# Nanobody mutants against a DUF3253 domain-containing protein

Target, a DUF3253 domain-containing protein from Alphaproteobacteria: MADGSKTECRTPTPGRDGATRIPTWKFDALRAAILDAVGAAGGTGLPFADLPAEVATRLDDTLRAKLGSVSWHTTTVKLELEVRGELARLPGSGPQRLVLA

Starting nanobody: EVQLVESGGGLVQPGGSLRLSCAASGRTFSINYMAWYRQAPGKGRELVAGISSFGRTKYADSVKGRFTISRDNAKNTLYLQMNSLRPEDTAVYYCAAADRALSPDRAVLPEEYDYWGQGTLVTVSS

The predicted pose of the binder on its target:
């Protein structure tokens, strides 16, 4: 039974439209999977392009069936984790790479 | 709050095996990383092995190929299978847990762990 609570997911870009809210159980599951996937890459960082696939490998079938879009939820939660300071981008001009903050 | 209780330590001859267990109780849903540390007399605590809630493992070089970490999330139990034991493996072994995921470079830092068990003594001696 899912908790009725929702979690606000912001974006780190100033001036963008407001936050999205998702059920807290979705946020918590995605946060755990994202942080584990990024952490596994260590200091060299995980390419953001690879993050949805890495997250998908960490979701069991029950959660996957209930979640909806893995890619959308991964991006949505990843942005909030950047706002919270739990994720950081490696410096550089190339494709985005993520590390644990 | 989370409580960790280790078991399975004892005296074993070189080349022998032991299996350690760590039972977690309390608010275990928040645990995202668990580890075994050890402390030999006169030394600091060192990471032996770590495992994420998703099964991602890390081993100290000195134990790779001999020790296997595993966890049973349904039972909230962490295991360490120790094979081919050597006298230098003699130590108090501690179970540790963190409320967040830890990267390999953070898993070796004792200050990253929120909860610790009381320890279980492993003695490898002829």
């Amino acid at each position: 039974m899912a908790d009725g609570s929702k979690t606000e997911c912001r974006t780190p870009t100033p001036g963008r439209d407001g936050a999205t809210r998702i059920p807290t159980w979705k946020f918590d599951a995605l946060r755990a999977a994202i942080l584990d996937a990024v952490g596994a890459a260590g200091g060299t960082g995980l390419p953001f392009a690879d993050l949805p696939a890495e997250v998908a490998t960490r979701l069991d079938d029950t959660l996957r069936a209930k979640l909806g879009s893995v890619s959308w939820h991964t991006t949505t939660v990843k942005l909030e984790l950047e706002v919270r300071g739990e994720l950081a981008r490696l410096p550089g001009s190339g494709p985005q790479r993520l590390v644990l903050a | 709050e989370v409580q960790l209780v280790e078991s399975g330590g004892g005296l074993v001859q070189p080349g022998g095996s032991l299996r350690l267990s760590c039972a977690a109780s309390g608010r275990t849903f928040s645990i995202n990383y668990m580890a075994w540390y050890r402390q030999a007399p006169g030394k600091g605590r060192e990471l032996v092995a770590g495992i994420s809630s998703f099964g991602r493992t890390k081993y100290a070089d000195s134990v790779k190929g001999r020790f296997t970490i595993s966890r049973d999330n349904a039972k909230n139990t962490l295991y360490l299978q120790m094979n081919s034991l050597r006298p230098e493996d003699t130590a108090v072994y501690y179970c540790a847990a963190a409320d967040r995921a830890l990267s390999p470079d953070r898993a070796v830092l004792p200050e990253e762990y929120d909860y610790w068990g009381q320890g279980t003594l492993v003695t490898v001696s002829s």

The site is mostly helical. From the binder's CDR2, Ser52 hydrogen-bonds to target Asp36, Arg56 forms a salt bridge with it, and Phe54 lies against it and its neighbours. From CDR3, Ala101 rests on target Leu35, Ser103 sits on target Gly39, and Arg106 hydrogen-bonds to the backbone of the target's own Ala101, a loop residue. Numbering runs sequentially along each chain and follows no antibody scheme.

All structures and outcomes here are computed rather than measured. Each mutant is built on, and compared with, the best design so far, called the template.

## 1. Ser53→Leu

Here Ser53→Leu is examined, at a CDR2 position with no steady target contact. Predicted binding is greatly enhanced, and the mutant becomes the template. Leucine makes no steady contact either, so the contacts do not explain the gain. It may help shape the loop between binder Ser52 and Phe54.

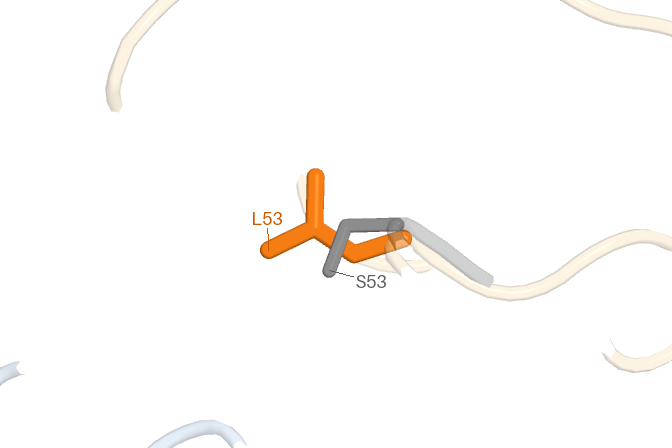
Ser53→Leu, with the old side chain gray and the new one orange; target residues, blue in close-ups, are too distant to appear. Throughout, dashed lines are the polar contacts of just the one model drawn; only those that persist from model to model count as bonds in the text.

## 2. Ala101→Pro

Binder Ala101, in CDR3, rests on target Leu35. For the Ala101→Pro mutant, predicted affinity falls relative to the template. Proline still meets Leu35, but binder Arg106 loses its hydrogen bond to the backbone of target Ala101. The ring may constrain CDR3 in a less suitable shape.

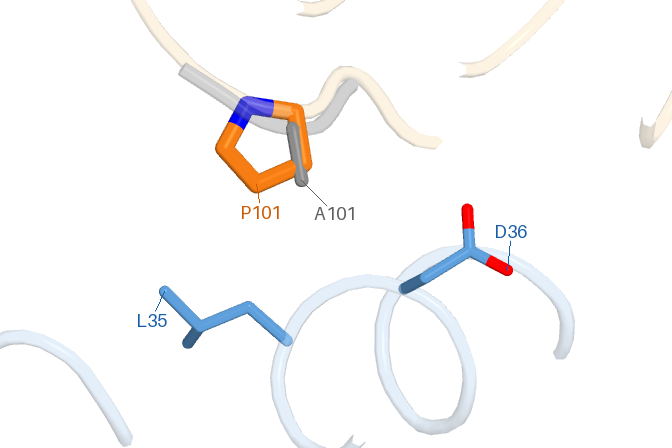
Ala101→Pro beside target Leu35 and Asp36.

## 3. Ala101→Phe

Ala101→Phe puts an aromatic side chain where the binder's methyl group meets target Leu35. Per the model, it probably lowers affinity sharply. No reliable bound arrangement emerges, which suggests there is too little room for the ring.

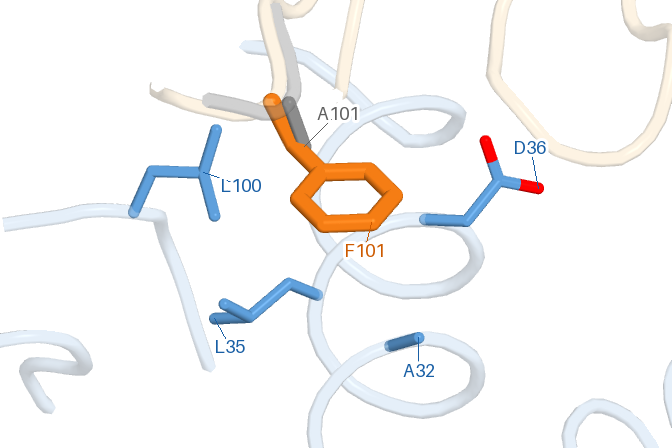
Ala101→Phe with target Ala32, Leu35, Asp36 and Leu100.

## 4. Ala101→Gly

Here Ala101→Gly removes the binder's methyl group from target Leu35. Modelled binding is greatly diminished. Glycine only grazes target Leu35 and Leu100, so the likely costs are lost hydrophobic packing and a looser loop.

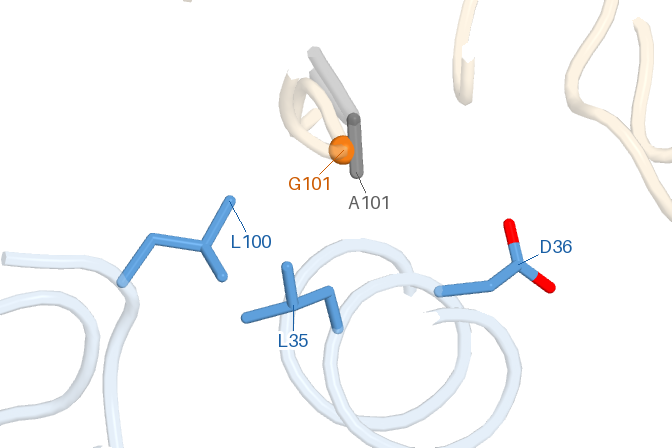
Ala101→Gly near target Leu35, Asp36 and Leu100.

## 5. Ala101→Val

Ala101→Val gives the binder a branched side chain at its contact with target Leu35. For this mutant, predicted affinity falls steeply. The binder cannot be placed with confidence, and even this modest extra bulk seems too much beside the helix.

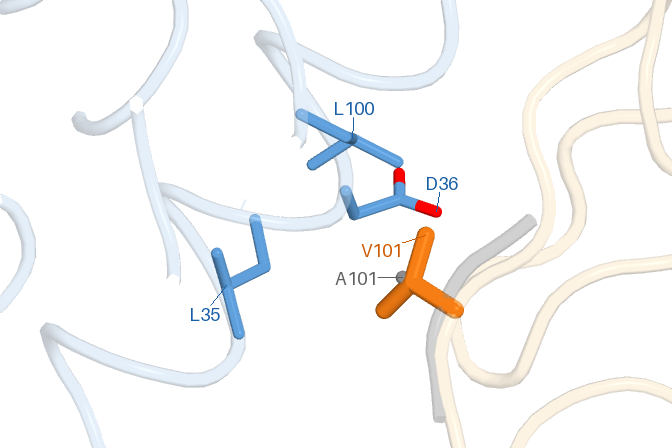
Ala101→Val near target Leu35, Asp36 and Leu100.

## 6. Phe29→Asp

Phe29, in CDR1, has no lasting contact with the target. Per the model, Phe29→Asp probably boosts affinity, and it joins the template. Aspartate also makes no lasting contact, so any benefit of trading an aromatic ring for a small charged group is presumably indirect.

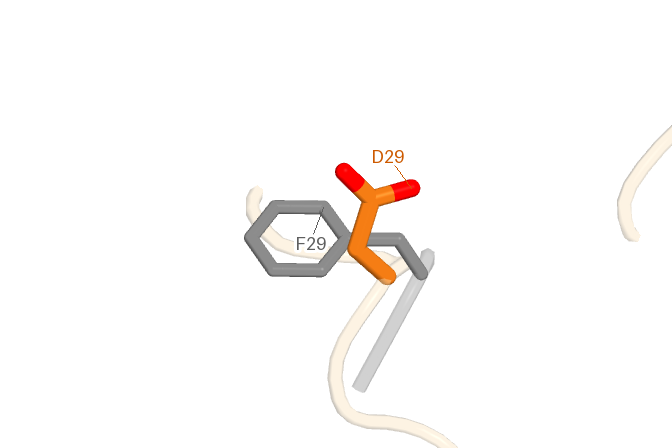
Phe29→Asp, with no target residue near enough to draw.

## 7. Arg56→Gly

Here Arg56→Gly is examined. This CDR2 arginine pairs with target Asp36 and lies against Ala40, close to the like charge of target Arg58. Predicted binding is greatly diminished. No dependable pose is found, plausibly because glycine gives up both salt bridge and packing and replaces neither.

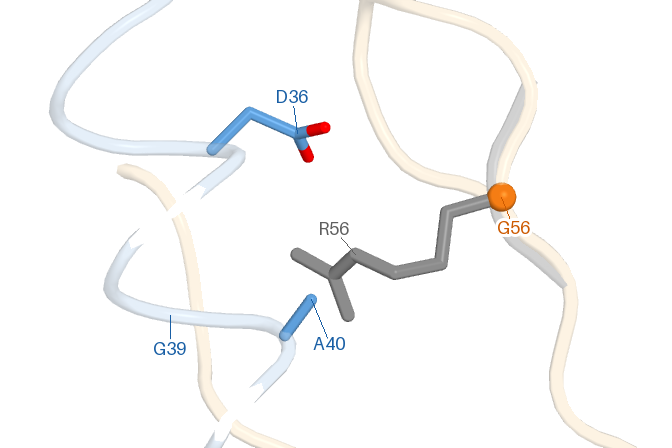
Arg56→Gly laid onto the template's pose, with target Asp36, Gly39 and Ala40.

## 8. Arg56→Tyr

Arg56→Tyr replaces the same arginine, which touches target Asp36 and Ala40, with a neutral ring. Computed affinity stays about level, and the template keeps arginine.

Tyrosine lies against target Ala40 and Arg58, while the backbones of binder Leu53 and Phe54 gain hydrogen bonds to target Asp36. These bonds, with the relief of charge repulsion, may offset the lost salt bridge.

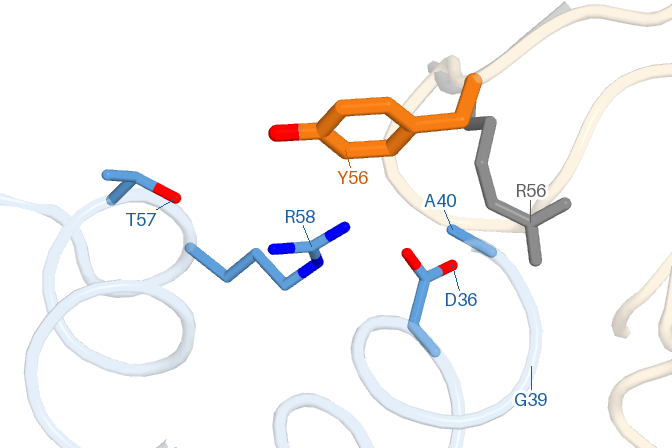
Arg56→Tyr among target Asp36, Gly39, Ala40, Thr57 and Arg58.

## 9. Pro104→Thr

Pro104, in CDR3, only brushes target Gly39 and Ala40. Per the model, Pro104→Thr probably boosts affinity, and it is carried forward.

Thr104 forms a backbone-to-backbone hydrogen bond with target Gly39, and binder Asp105 now rests on target Gly42. Unlike proline, threonine has a backbone NH, which likely suits a carbonyl left available near the end of the target helix.

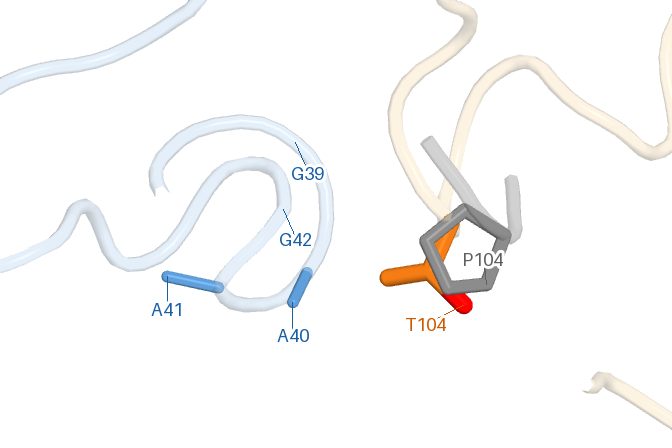
Pro104→Thr beside target Gly39, Ala40, Ala41 and Gly42.

## 10. Thr104→Leu

Here Thr104→Leu alters the binder residue that bonds to the backbone of target Gly39. Predicted binding is greatly diminished. Leucine keeps that bond and adds packing against target Ala40, so the contacts do not account for the loss. The backbone bond alone is evidently not enough.

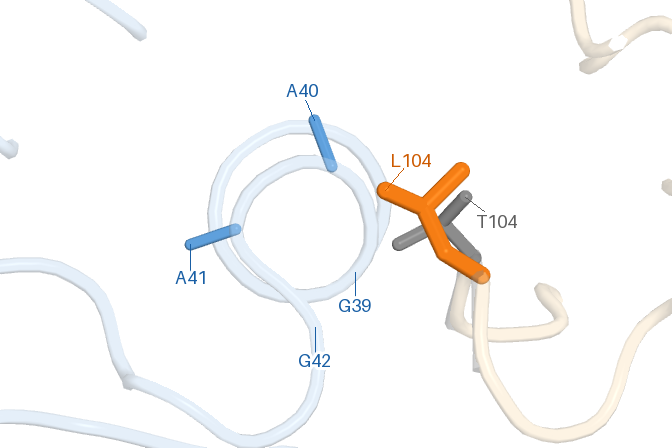
Thr104→Leu beside target Gly39, Ala40, Ala41 and Gly42.

## 11. Ala101→Gly

Binder Ala101 still rests on target Leu35 now that the template carries Asp29 and Thr104. For the Ala101→Gly mutant, predicted affinity falls steeply. This time no trustworthy pose emerges, suggesting that the gains elsewhere cannot stand in for the methyl group.

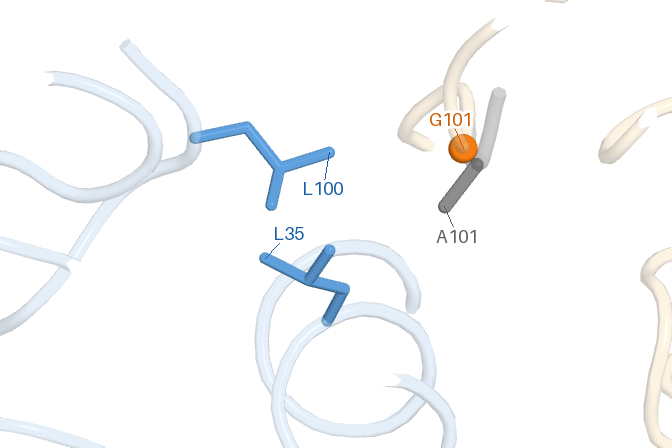
Ala101→Gly with target Leu35 and Leu100.

## 12. Ser103→Pro

In this template, Ser103 of CDR3 fits against Gly39 in the target helix and Leu100 in a target strand. Per the model, Ser103→Pro probably lowers affinity by a wide margin. The binder's placement becomes uncertain. Proline may crowd this spot or bend the loop out of shape.

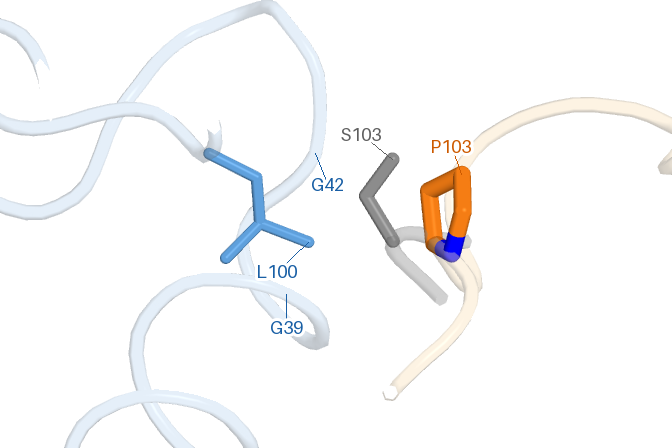
Ser103→Pro with target Gly39, Gly42 and Leu100.

## 13. Phe54→Met

Here Phe54→Met replaces the CDR2 ring that covers target Ala32, Ala33, Asp36 and Arg58. Modelled binding is diminished.

Methionine touches the same residues, but contacts shift elsewhere. Binder Arg56 meets target Gly39 and is no longer near target Arg58, binder Asp105 hydrogen-bonds to the backbone of target Gly43, and binder Ala101 loses its packing on target Leu35. A flat, rigid ring may seat the binder on these small helical side chains better than a flexible chain does.

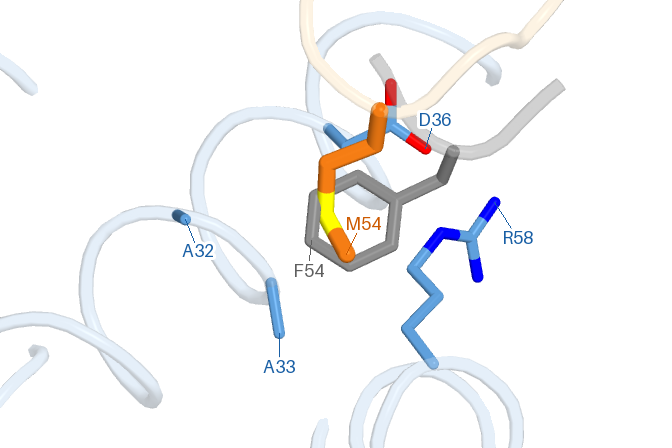
Phe54→Met against target Ala32, Ala33, Asp36 and Arg58.

## 14. Thr104→Asp

Thr104→Asp brings a negative charge to the binder position that bonds with target Gly39. For this mutant, expected affinity falls. Aspartate only skims Gly39, without the hydrogen bond, and binder Asp105 leaves target Gly42. A carboxylate may be unwelcome near the carbonyls at the C-terminal end of the helix.

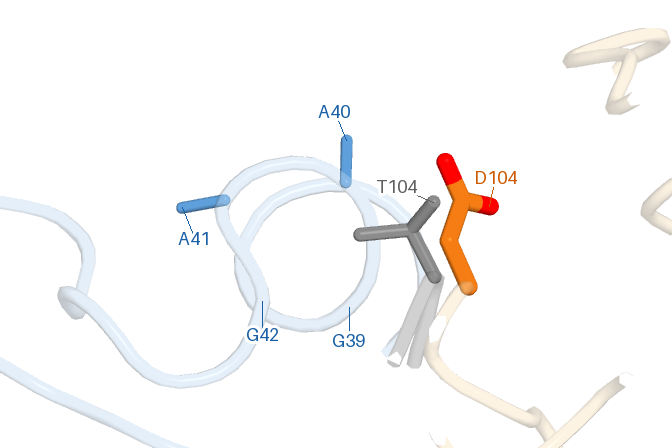
Thr104→Asp beside target Gly39, Ala40, Ala41 and Gly42.

## 15. Arg100→Ile

Binder Arg100, in CDR3, has no steady target contact. Per the model, Arg100→Ile probably lowers affinity sharply. Isoleucine has no such contact either, leaving the loss unexplained by the interface. Arginine may support the loop shape that presents the neighbouring binder Ala101.

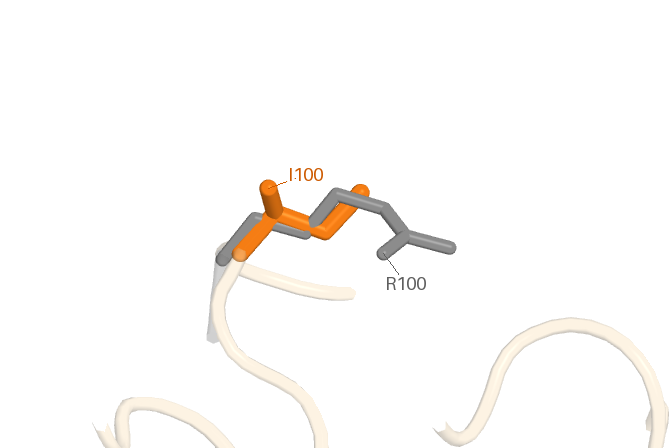
Arg100→Ile, with no target residue near enough to draw.

## 16. Arg56→Tyr

Here Arg56→Tyr is examined in the template carrying Thr104, where arginine still pairs with target Asp36 and touches Ala40, near target Arg58. Predicted binding is essentially unaffected, and arginine stays.

Tyrosine rests on target Ala40, and the backbones of binder Leu53 and Phe54 again bond to target Asp36. Binder Thr104 gains contact with Ala40, while binder Asp105 loses target Gly42. The gains and losses appear to cancel.

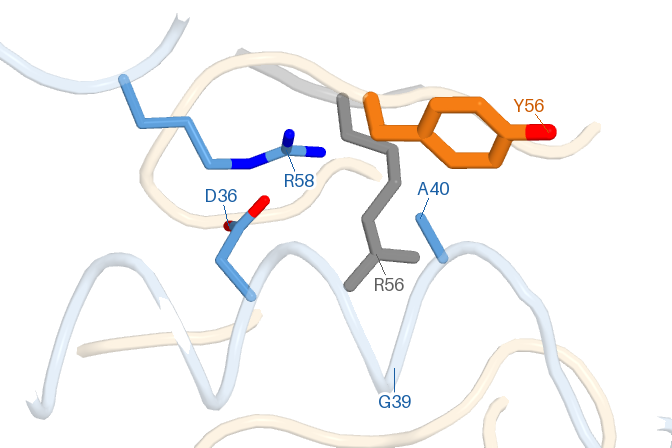
Arg56→Tyr among target Asp36, Gly39, Ala40 and Arg58.

## 17. Ser103→Asn

Ser103→Asn puts a larger polar group where the binder meets target Gly39 and Leu100. For this mutant, computed affinity falls steeply. No convincing complex is obtained, which suggests that polarity cannot make up for extra size here.

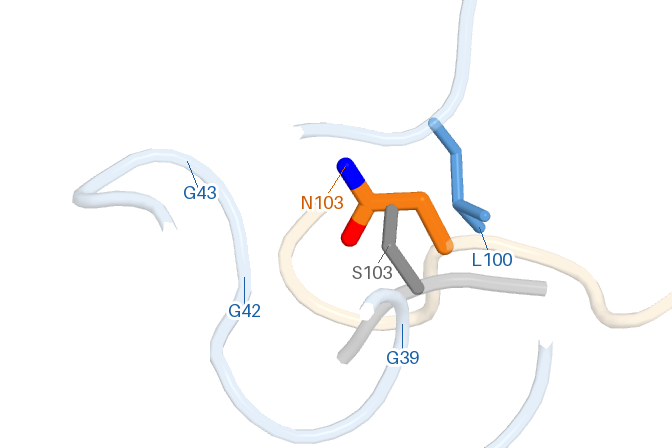
Ser103→Asn with target Gly39, Gly42, Gly43 and Leu100.

## 18. Ser103→Ile

Ser103→Ile offers a branched hydrophobic side chain to the same spot on target Gly39 and Leu100. Per the model, it probably lowers affinity greatly. The pose is again unresolved. A target glycine lets the loop approach closely, likely leaving room for only a small side chain.

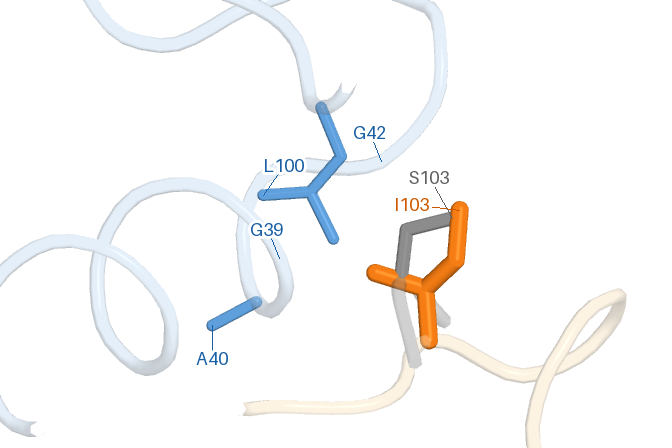
Ser103→Ile with target Gly39, Ala40, Gly42 and Leu100.

## The final design and what the target wants

The best design carries Ser53→Leu + Phe29→Asp + Pro104→Thr. It is predicted to bind far better than the starting nanobody, and its interface is modelled with confidence.

Final sequence: EVQLVESGGGLVQPGGSLRLSCAASGRTDSINYMAWYRQAPGKGRELVAGISLFGRTKYADSVKGRFTISRDNAKNTLYLQMNSLRPEDTAVYYCAAADRALSTDRAVLPEEYDYWGQGTLVTVSS

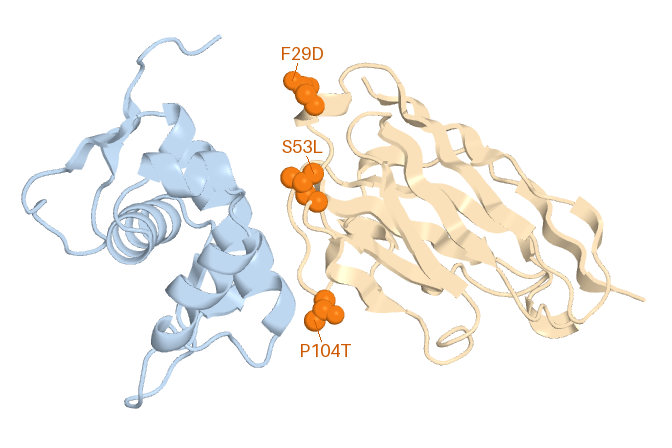
The whole final complex, with the target pale blue, the binder pale orange and the side chains that differ from the start as orange spheres.

In CDR2, the predictions favor polar partners for target Asp36 and broad packing around it. Binder Ser52 supplies a hydrogen bond, and position 54 does better with phenylalanine than methionine. Position 56 needs a substantial side chain, with arginine and tyrosine about equal and glycine much poorer.

In CDR3, they favor a close fit of small residues: alanine at 101 on target Leu35, serine at 103 on target Gly39 and Leu100, and threonine at 104, bonded through its backbone to target Gly39. Binder Asp105 on target Gly42, and binder Arg106 on the backbone of target Leu100 and Ala101, complete the interface. Among binder positions without steady contacts, Leu53, Asp29 and Arg100 are preferred to the alternatives tried.

The predictions argue against glycine at binder position 101, proline or added bulk at 101 or 103, and proline, leucine or aspartate at 104.